# Editing a minibinder against a polyketide cyclase

The surface covered by the binder belonged to a polyketide cyclase from Actinomycetota. It was assembled from helices, strands and loops, and it mixed nonpolar side chains with charged groups and exposed backbone. The binder was a 64-residue miniprotein. Nothing here was measured experimentally: all structures and binding effects were computational predictions.

Target sequence: MAHVREPTTSETQTISVSIEREPAEVYRYLIDPRHLPVWAAGLAQSVEQRDGQWVVDSGDGEWTVEFAPENSYGVADHVVTRPDGATQLNPMRVLPNGRGSEVTFTLFRAEIGDDAAAWASLQETIATDLRVLRDTLEGAG

Starting binder: SEADRLIKEMKEEVERLAKEGASKKEIREVVEKYKELLKDYPQIEVVLEFVGGRVPLVVVSYNN

In silico complex, binder last:
């Protein structure tokens, strides 16, 4: 007899953008923290390397950013850490799509909770970031 | 009930400012204004977070 348990998963949304550039080019651009102020301006108003770590000015304090080690799978996950040690995983992937790329960013509603307006706003903000990334890489920007 | 009204107003104002593209500093200033108005309810704790460094979230909790 199967036990019924409260679900532990939360609603998710994967936001994506198609980019007419080869995956290797997109990946190299995306994993370079110095580009964060260009496409992810909400996260990073500026960036510098300090004592071997990447530090971003978020506009509400300094965070560190650490990308997954360079890999051949297109994994561009990065973890942002506040000074108090709180962390946020930003899971991203670069995949082939025809001769171009598909870039994904997965969001978890647990990060927001019950605030439907904040959840919708996060999805829109990430979609906008991905469009800026595309426009920058394609030169339309 | 008065506290509930203030909390609702605060969340609505933060949401409006975020939609209008207000700076994080401006949003924090609004939250601090409401925290001052809520001083008479010391059991209420208000914390402003920016989820993913991007989206303001006002977290309200009650201390026992």
């Amino acid at each position: 007899m199967a036990h019924v348990r409260e679900p532990t998963t939360s609603e998710t949304q994967t936001i994506s953008v198609s980019i007419e550039r080869e995956p290797a080019e997109v990946y190299r651009y995306l994993i370079d923290p110095r580009h964060l102020p260009v496409w992810a301006a909400g996260l990073a108003q500026s960036v510098e390397q300090r004592d071997g770590q990447w530090v971003v000015d978020s506009g509400d304090g300094e965070w560190t950013v650490e990308f997954a080690p360079e890999n051949s799978y297109g994994v561009a996950d990065h973890v942002v850490t506040r000074p108090d040690g709180a962390t946020q995983l930003n899971p991203m992937r670069v995949l082939p799509n025809g001769r171009g790329s598909e870039v994904t960013f997965t969001l978890f509603r647990a990060e927001i909770g019950d605030d439907a307006a904040a959840w919708a706003s996060l999805q829109e903000t990430i979609a906008t970031d991905l469009r800026v990334l595309r426009d920058t890489l394609e030169g339309a920007g | 009930s008065e506290a509930d009204r203030l909390i609702k107003e605060m969340k609505e104002e933060v949401e409006r400012l975020a939609k209008e593209g207000a700076s994080k500093k401006e949003i924090r200033e609004v939250v601090e204004k409401y925290k001052e108005l809520l001083k008479d309810y010391p059991q209420i704790e208000v914390v402003l977070e920016f989820v993913g460094g991007r989206v303001p979230l006002v977290v309200v909790s009650y201390n026992n």

In the starting model, Lys24 and Arg28 in the binder's second helix faced the target loop containing Asp60. The binder's first strand supplied Phe50 and Val51, and a short loop led to its second strand, which supplied Arg54, Val55 and Leu57. Each design was made by editing the best binder so far, called the incumbent, and was compared with it.

## 1. Phe50Asn

Phe50Asn was likely a large setback. In the incumbent, this first-strand phenylalanine rested against target Asp60, whereas the variant could not be placed reliably on the target. Asparagine is smaller and more polar, and it generally suits strands less well, so the edit may have cost both packing and local structure. The starting binder remained the incumbent.

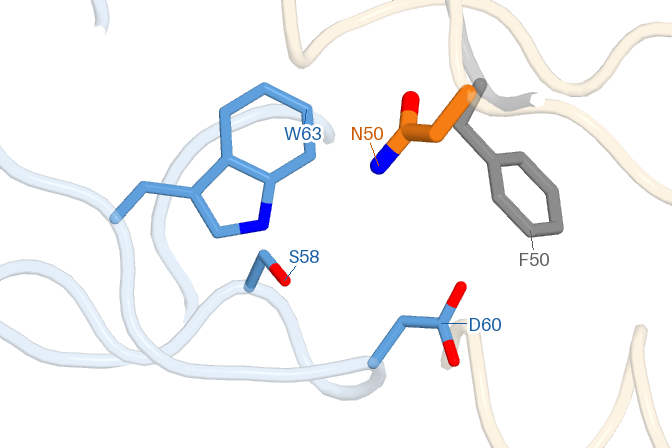
Phe50Asn near target Ser58, Asp60 and Trp63, with the old side chain in gray, the new one in orange and target residues in blue. Only one of the repeated predictions is pictured each time, with dashes for its possible hydrogen bonds; the text follows the consensus of the predictions, so the two can differ.

## 2. Lys24Glu

For the Lys24Glu variant, predicted affinity fell far below that of the incumbent. The lysine had reached from the second helix to hydrogen-bond with the backbone of target Gly42 and Ser58, while lying along Ser58, Gly59 and Asp60. No dependable arrangement emerged for the variant. Glutamate cannot donate hydrogen bonds to backbone carbonyls, and its negative charge was probably unwelcome beside target Asp60. The edit was dropped.

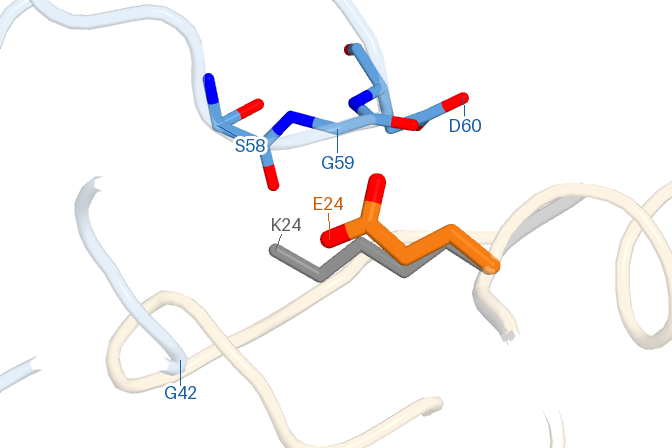
Lys24Glu, overlaid on the earlier design's pose, with target Gly42, Ser58, Gly59 and Asp60.

## 3. Lys24His + Gly53Ala

Lys24His + Gly53Ala greatly weakened predicted binding and left the binder's placement uncertain. Histidine may have been too short to reach the target backbone as lysine had. Gly53, in the binder's loop, had only grazed target Gly42, Leu43 and Trp63, but an added methyl group could have crowded the site or strained the turn. The effects of the two edits could not be separated, and neither was kept.

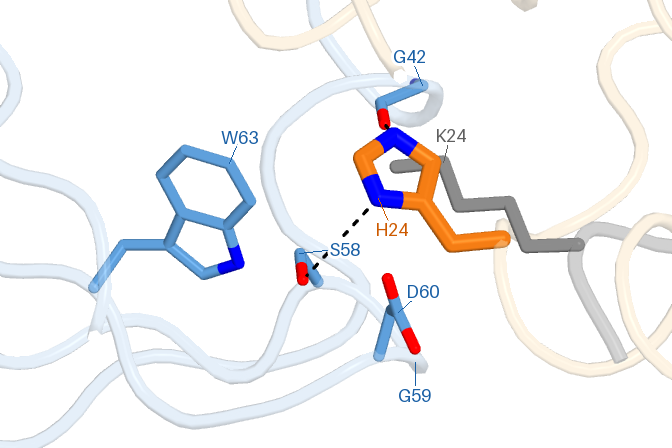
Lys24His beside target Gly42, Ser58, Gly59, Asp60 and Trp63.

## 4. Val51Leu

With Val51Leu in place, the binder was predicted to underperform the incumbent. Valine in the first strand had touched target Ile112, but the leucine variant gave no trustworthy complex, so contacts could not explain the loss. Both residues are hydrophobic, which suggested that shape, or valine's greater preference for strands, mattered. Valine was retained.

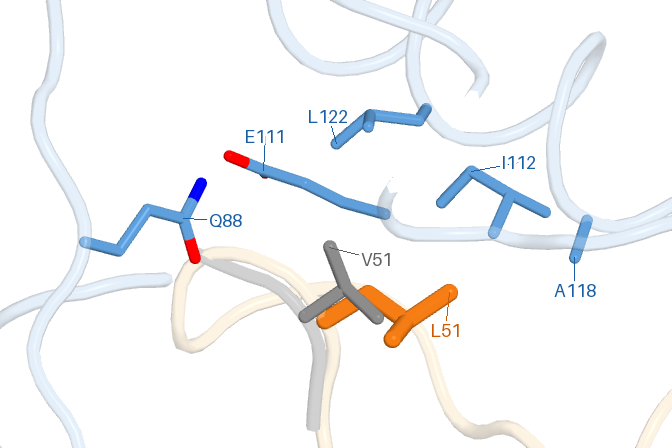
Val51Leu among target Gln88, Glu111, Ile112, Ala118 and Leu122.

## 5. Gly52Ile

The edit modeled here was Gly52Ile, and it appeared to enhance binding. The loop glycine had made only glancing contact with target Leu43 and Gln88. Isoleucine formed a backbone hydrogen bond to target Gln88 and settled against Gln88, Asn90 and Phe105 in the target's strands, as well as its helical Leu122 and Ile126. A branched hydrocarbon side chain probably filled a largely nonpolar space that glycine had left vacant. This design became the incumbent.

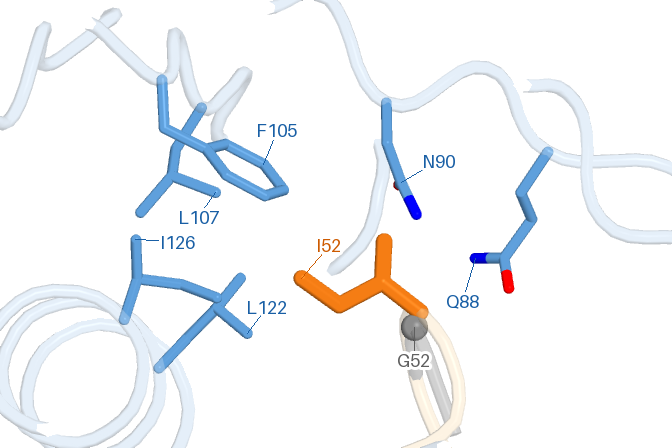
Gly52Ile with target Gln88, Asn90, Phe105, Leu107, Leu122 and Ile126.

## 6. Val51Tyr

When Val51Tyr was introduced, computed binding improved. Valine had been contacting target Ile112 and Leu122, and tyrosine kept both while extending to Gln88 and Glu111. An aromatic ring with a polar tip plausibly suited this border between nonpolar and polar surface. The gain came despite losses elsewhere, as binder Ile52, Val55 and Leu57 drew away from target Ile126, Ser121 and Asp115, respectively. The new incumbent carried Val51Tyr + Gly52Ile.

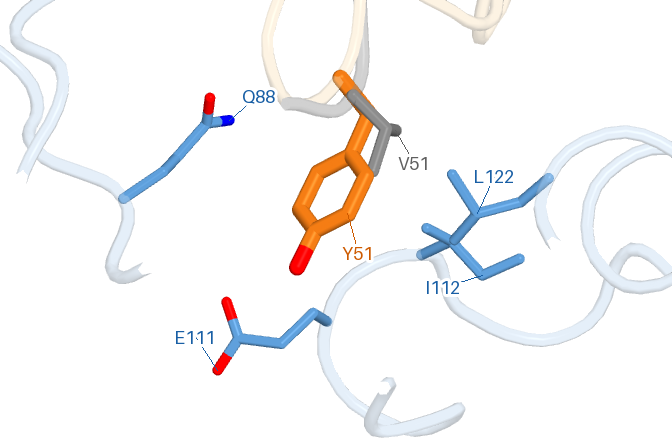
Val51Tyr beside target Gln88, Glu111, Ile112 and Leu122.

## 7. Glu15Ile + Lys24Leu

Glu15Ile + Lys24Leu was likely a severe setback. Glu15 in the binder's first helix had lain against target Ala117, and Lys24 had bonded to the backbone of the target's loops. The variant had no well-defined binding mode. Leucine's inability to form side-chain hydrogen bonds offered a plausible cause, although the edit at position 15 may have contributed. Both were discarded.

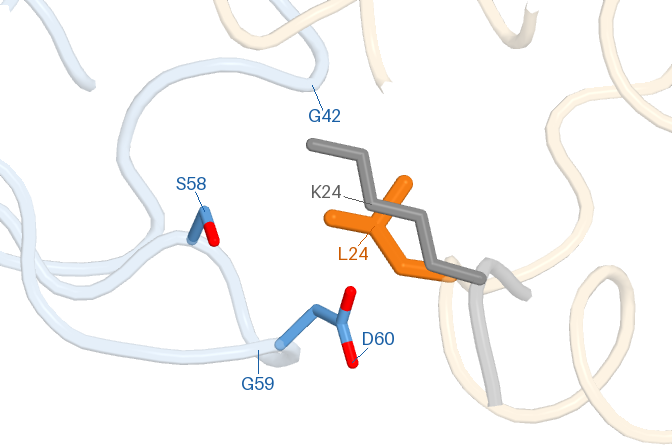
Lys24Leu near target Gly42, Ser58, Gly59 and Asp60.

## 8. Phe50Trp

For the Phe50Trp variant, predicted affinity stayed about level with the incumbent's. Tryptophan preserved the packing against target Asp60, added a hydrogen bond to it and reached target Trp63, while binder Lys24 regained contact with target Ser58. The indole ring offers both a broad face and a hydrogen-bond donor, yet these additional contacts brought no clear advantage. The incumbent kept phenylalanine.

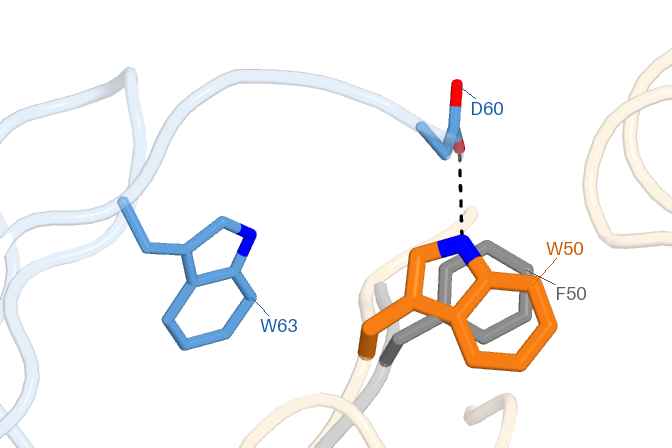
Phe50Trp with target Asp60 and Trp63.

## 9. Leu57Gln

Leu57Gln sharply weakened modeled binding. Leucine in the second strand had leaned on target Ile112, a hydrophobic residue also contacted by binder Tyr51. With glutamine, the position of the binder became doubtful. A polar amide was presumably a poor partner for isoleucine, and it may also have disturbed the binder's own packing. The edit was not retained.

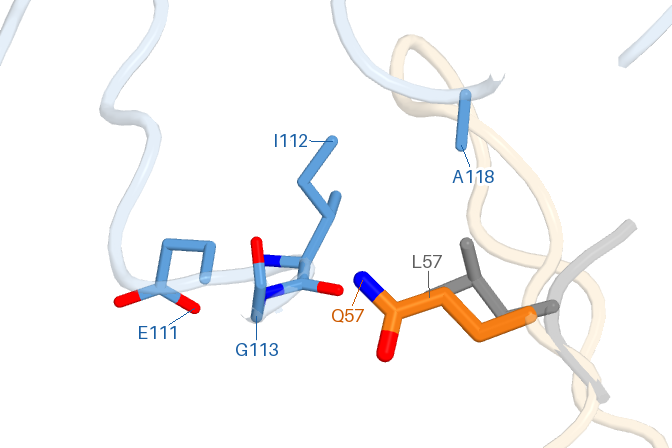
Leu57Gln, superimposed on the earlier design's pose, with target Glu111, Ile112, Gly113 and Ala118.

## 10. Tyr51Asn

With Tyr51Asn in place, the binder fell far short of the incumbent in the prediction. Asparagine still touched target Ile112 and made a hydrogen bond to the backbone of Glu111, but it gave up tyrosine's packing against Gln88, Glu111 and Leu122. Nearby, binder Ile52 exchanged target Phe105 for Ile126, and binder Val55 recovered target Ser121. The new hydrogen bond apparently could not replace the surface covered by the ring, and tyrosine stayed.

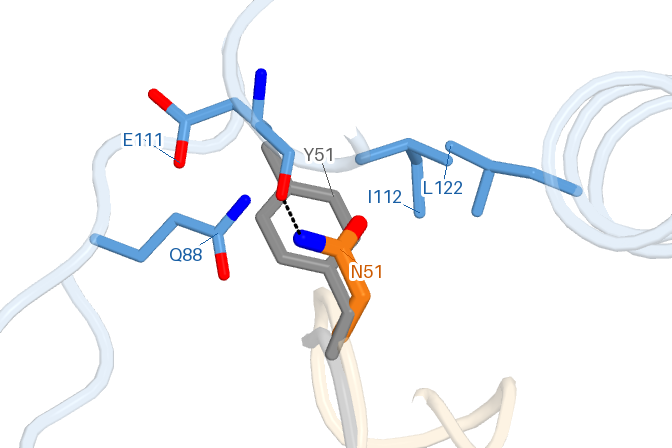
Tyr51Asn among target Gln88, Glu111, Ile112 and Leu122.

## 11. Glu49Tyr + Phe50Trp

This model combined Glu49Tyr + Phe50Trp, and binding appeared essentially unaffected. In the first strand, Glu49 had formed a salt bridge with target Arg82, which tyrosine replaced with packing on the same residue. Tryptophan again bonded to target Asp60 and reached Trp63. Binder Val55 traded target Ala118 for Ser121, and binder Arg54 lost touch with target Gly42. Since Phe50Trp alone had also been neutral, tyrosine seemed a roughly even exchange for glutamate. The incumbent was unchanged.

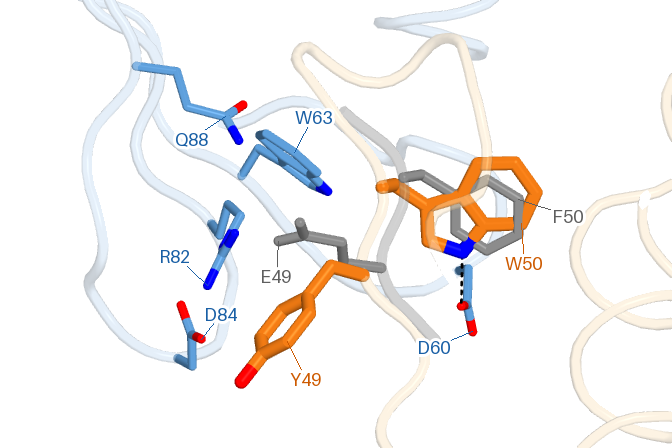
Glu49Tyr + Phe50Trp with target Asp60, Trp63, Arg82, Asp84 and Gln88.

## 12. Ala18His

When Ala18His was introduced, predicted binding stayed about the same. Alanine in the first helix had no persistent contact with the target, whereas the longer histidine made a hydrogen bond to target Ser121. Such a bond may yield little when both partners must give up bonds to water to form it. This design did not displace the incumbent.

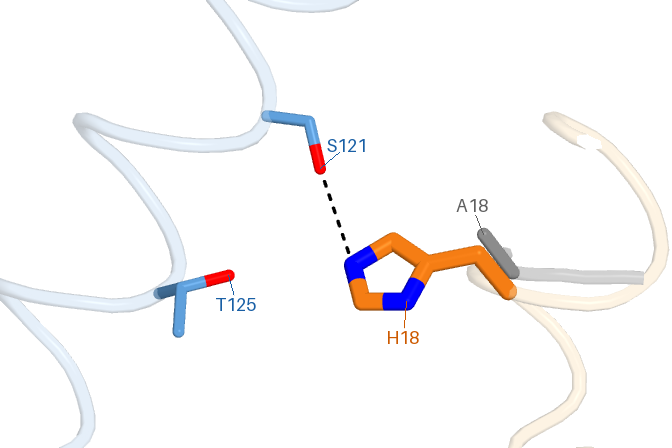
Ala18His beside target Ser121 and Thr125.

## 13. Ile52Ala + Arg54Trp

Ile52Ala + Arg54Trp was likely a major setback. Alanine made backbone hydrogen bonds to target Gln88 and Asn90 but lost the packing that isoleucine had provided. Arg54, in the binder's second strand, had formed a salt bridge with target Asp129 and touched Gly42, Thr125 and Ile126. Tryptophan instead hydrogen-bonded to target Asp129 and lay against Trp39, Ala40, Gly42, Leu43, Phe105 and Ile126.

The binder also shifted on the target. Its Lys11 paired with target Asp115, and its Lys24 and Phe50 met target Trp63. Binder Lys24 lost its bond to target Ser58 and its contact with Gly59, while binder Phe50 left target Asp60. The vacated space, the lost charge pair or the displacement could each have been responsible, and neither edit was kept.

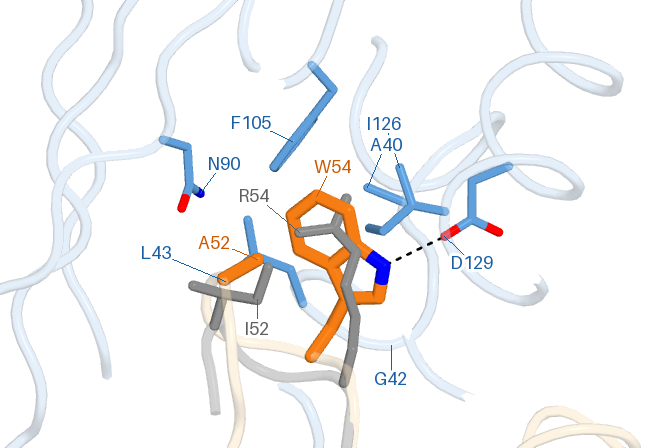
Ile52Ala + Arg54Trp among target Ala40, Gly42, Leu43, Asn90, Phe105, Ile126 and Asp129.

## 14. Arg28Asp

For the Arg28Asp variant, computed affinity fell relative to the incumbent. Arginine in the second helix had formed a salt bridge with target Asp60, whereas aspartate found no lasting partner. Binder Lys24 gained hydrogen bonding and packing with target Ser58, but this did not make up the difference. Replacing an attractive charge with a like charge near target Asp60 was the probable cause, and arginine remained.

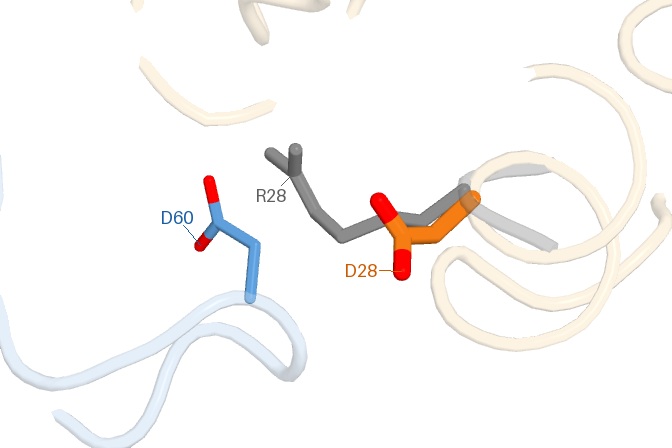
Arg28Asp with target Asp60.

## 15. Lys24Ala

Lys24Ala weakened predicted binding by a wide margin, and no convincing complex was obtained. Alanine removed the amino group that had bonded to target Gly42 and Ser58, together with most of the chain that had covered Gly59 and Asp60. Because alanine favors helices and adds neither bulk nor opposing charge, the result suggested that lysine's own interactions were needed. The edit was rejected.

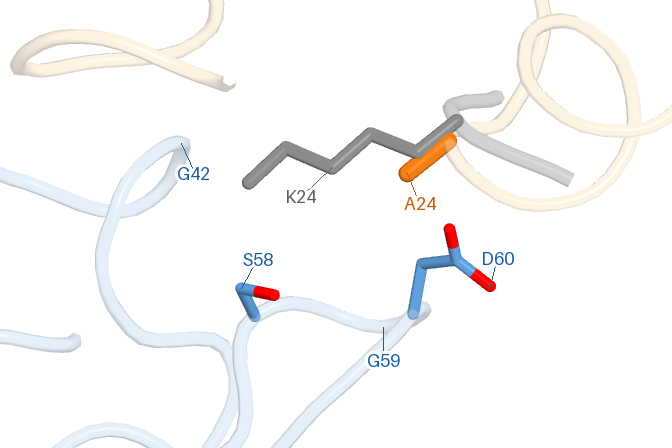
Lys24Ala near target Gly42, Ser58, Gly59 and Asp60.

## 16. Val55Leu

With Val55Leu in place, the binder was expected to perform far worse than the incumbent. Valine in the second strand had fitted against Ala118 and Leu122 on a target helix. The variant's orientation was unresolved, so no new contacts could account for the loss. Leucine may have been too long for this close approach, or less suited to the strand. The incumbent stood.

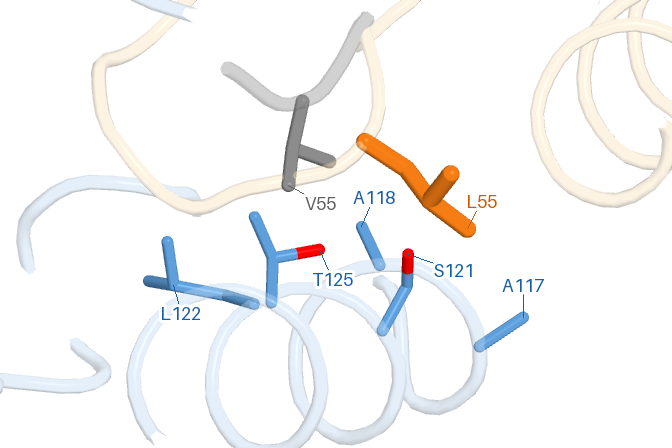
Val55Leu, laid over the earlier design's pose, with target Ala117, Ala118, Ser121, Leu122 and Thr125.

## 17. Lys24Gln

The edit modeled in this case was Lys24Gln, and it appeared to impair binding severely. The lysine's bonds to target Gly42 and Ser58 gave way to a complex too uncertain to interpret. Glutamine can donate hydrogen bonds, but it is shorter than lysine and uncharged, so polarity alone seemed insufficient beside the target's acidic loop. Lysine was kept.

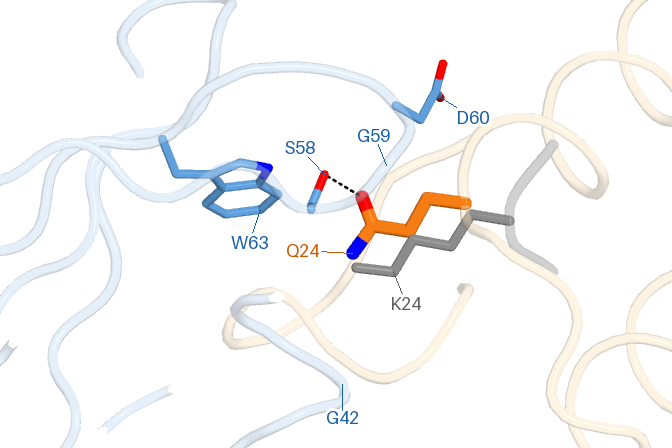
Lys24Gln beside target Gly42, Ser58, Gly59, Asp60 and Trp63.

## 18. Gly53Leu

When Gly53Leu was introduced, predicted binding became much weaker. The loop glycine had merely brushed target Gly42, Leu43 and Trp63, yet the leucine variant could not be positioned with confidence. Those light contacts did not explain so large a loss. There may have been no room for a side chain, or the turn may have required backbone angles that glycine adopts most easily. The edit was set aside.

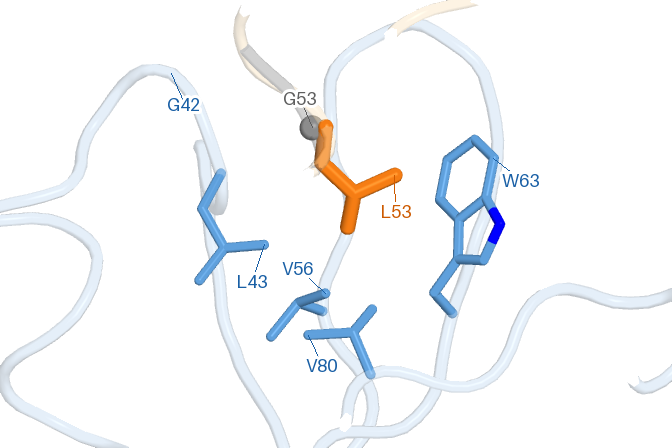
Gly53Leu among target Gly42, Leu43, Val56, Trp63 and Val80.

## 19. Ala18His + Phe50Trp

Ala18His + Phe50Trp was likely an improvement. Histidine supplied the hydrogen bond to target Ser121 that alanine could not make. Tryptophan kept phenylalanine's packing on target Asp60, hydrogen-bonded to it and extended to Trp63. Binder Lys24 also packed against target Ser58, and binder Arg54 gained a hydrogen bond to target Asn90 while leaving Gly42. Each edit alone had roughly matched this same incumbent, so small benefits at separate sites may have added up or seated the binder slightly better. Both were adopted.

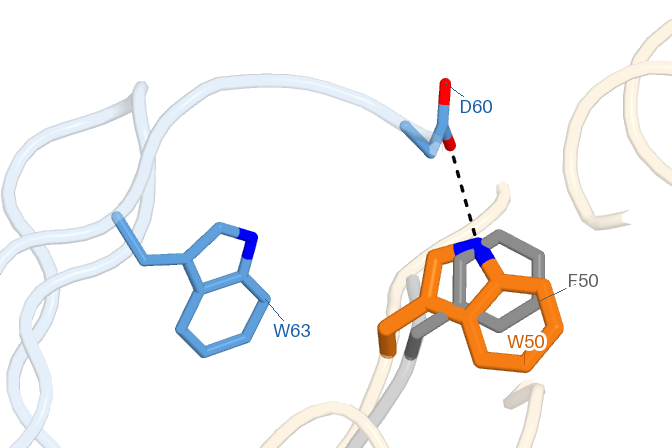
Phe50Trp beside target Asp60 and Trp63.

## The resulting binder

Design 19 was the best overall. It carried Ala18His + Phe50Trp + Val51Tyr + Gly52Ile, its interface was modeled with confidence, and it was predicted to bind far better than the starting binder.

Final binder: SEADRLIKEMKEEVERLHKEGASKKEIREVVEKYKELLKDYPQIEVVLEWYIGRVPLVVVSYNN

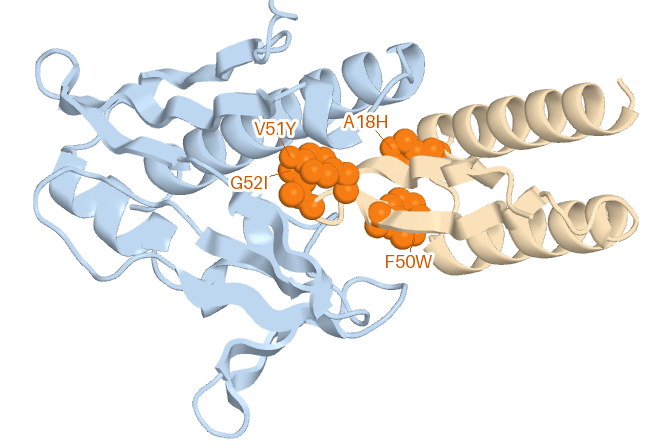
The whole final complex, with the target in pale blue, the binder in pale orange and the side chains that differ from the start as orange spheres.

## What this target wanted from a binder

The predictions favored substantial side chains where the binder's first strand entered its loop. Isoleucine at position 52 reached target Phe105 and Leu122, and tyrosine at 51 spanned target Gln88 and Ile112. Position 50 suited an aromatic ring against target Asp60, with tryptophan showing an advantage only alongside binder His18.

Around this patch, the models favored positive charge facing the target's Asp60 loop, supplied by binder Arg28 and especially Lys24, for which no tested replacement was tolerated. They also favored compact Val55 and hydrophobic Leu57 in the binder's second strand. Binder Arg54 paired with target Asp129, although its contribution was never isolated, and binder position 49 accepted either glutamate or tyrosine opposite target Arg82.

The predictions argued against acidic residues at binder positions 24 and 28, polar amides at 50, 51 and 57, and a bulky replacement for Gly53. They also disfavored leucine at 51 and 55, where a seemingly conservative exchange for valine lowered predicted affinity.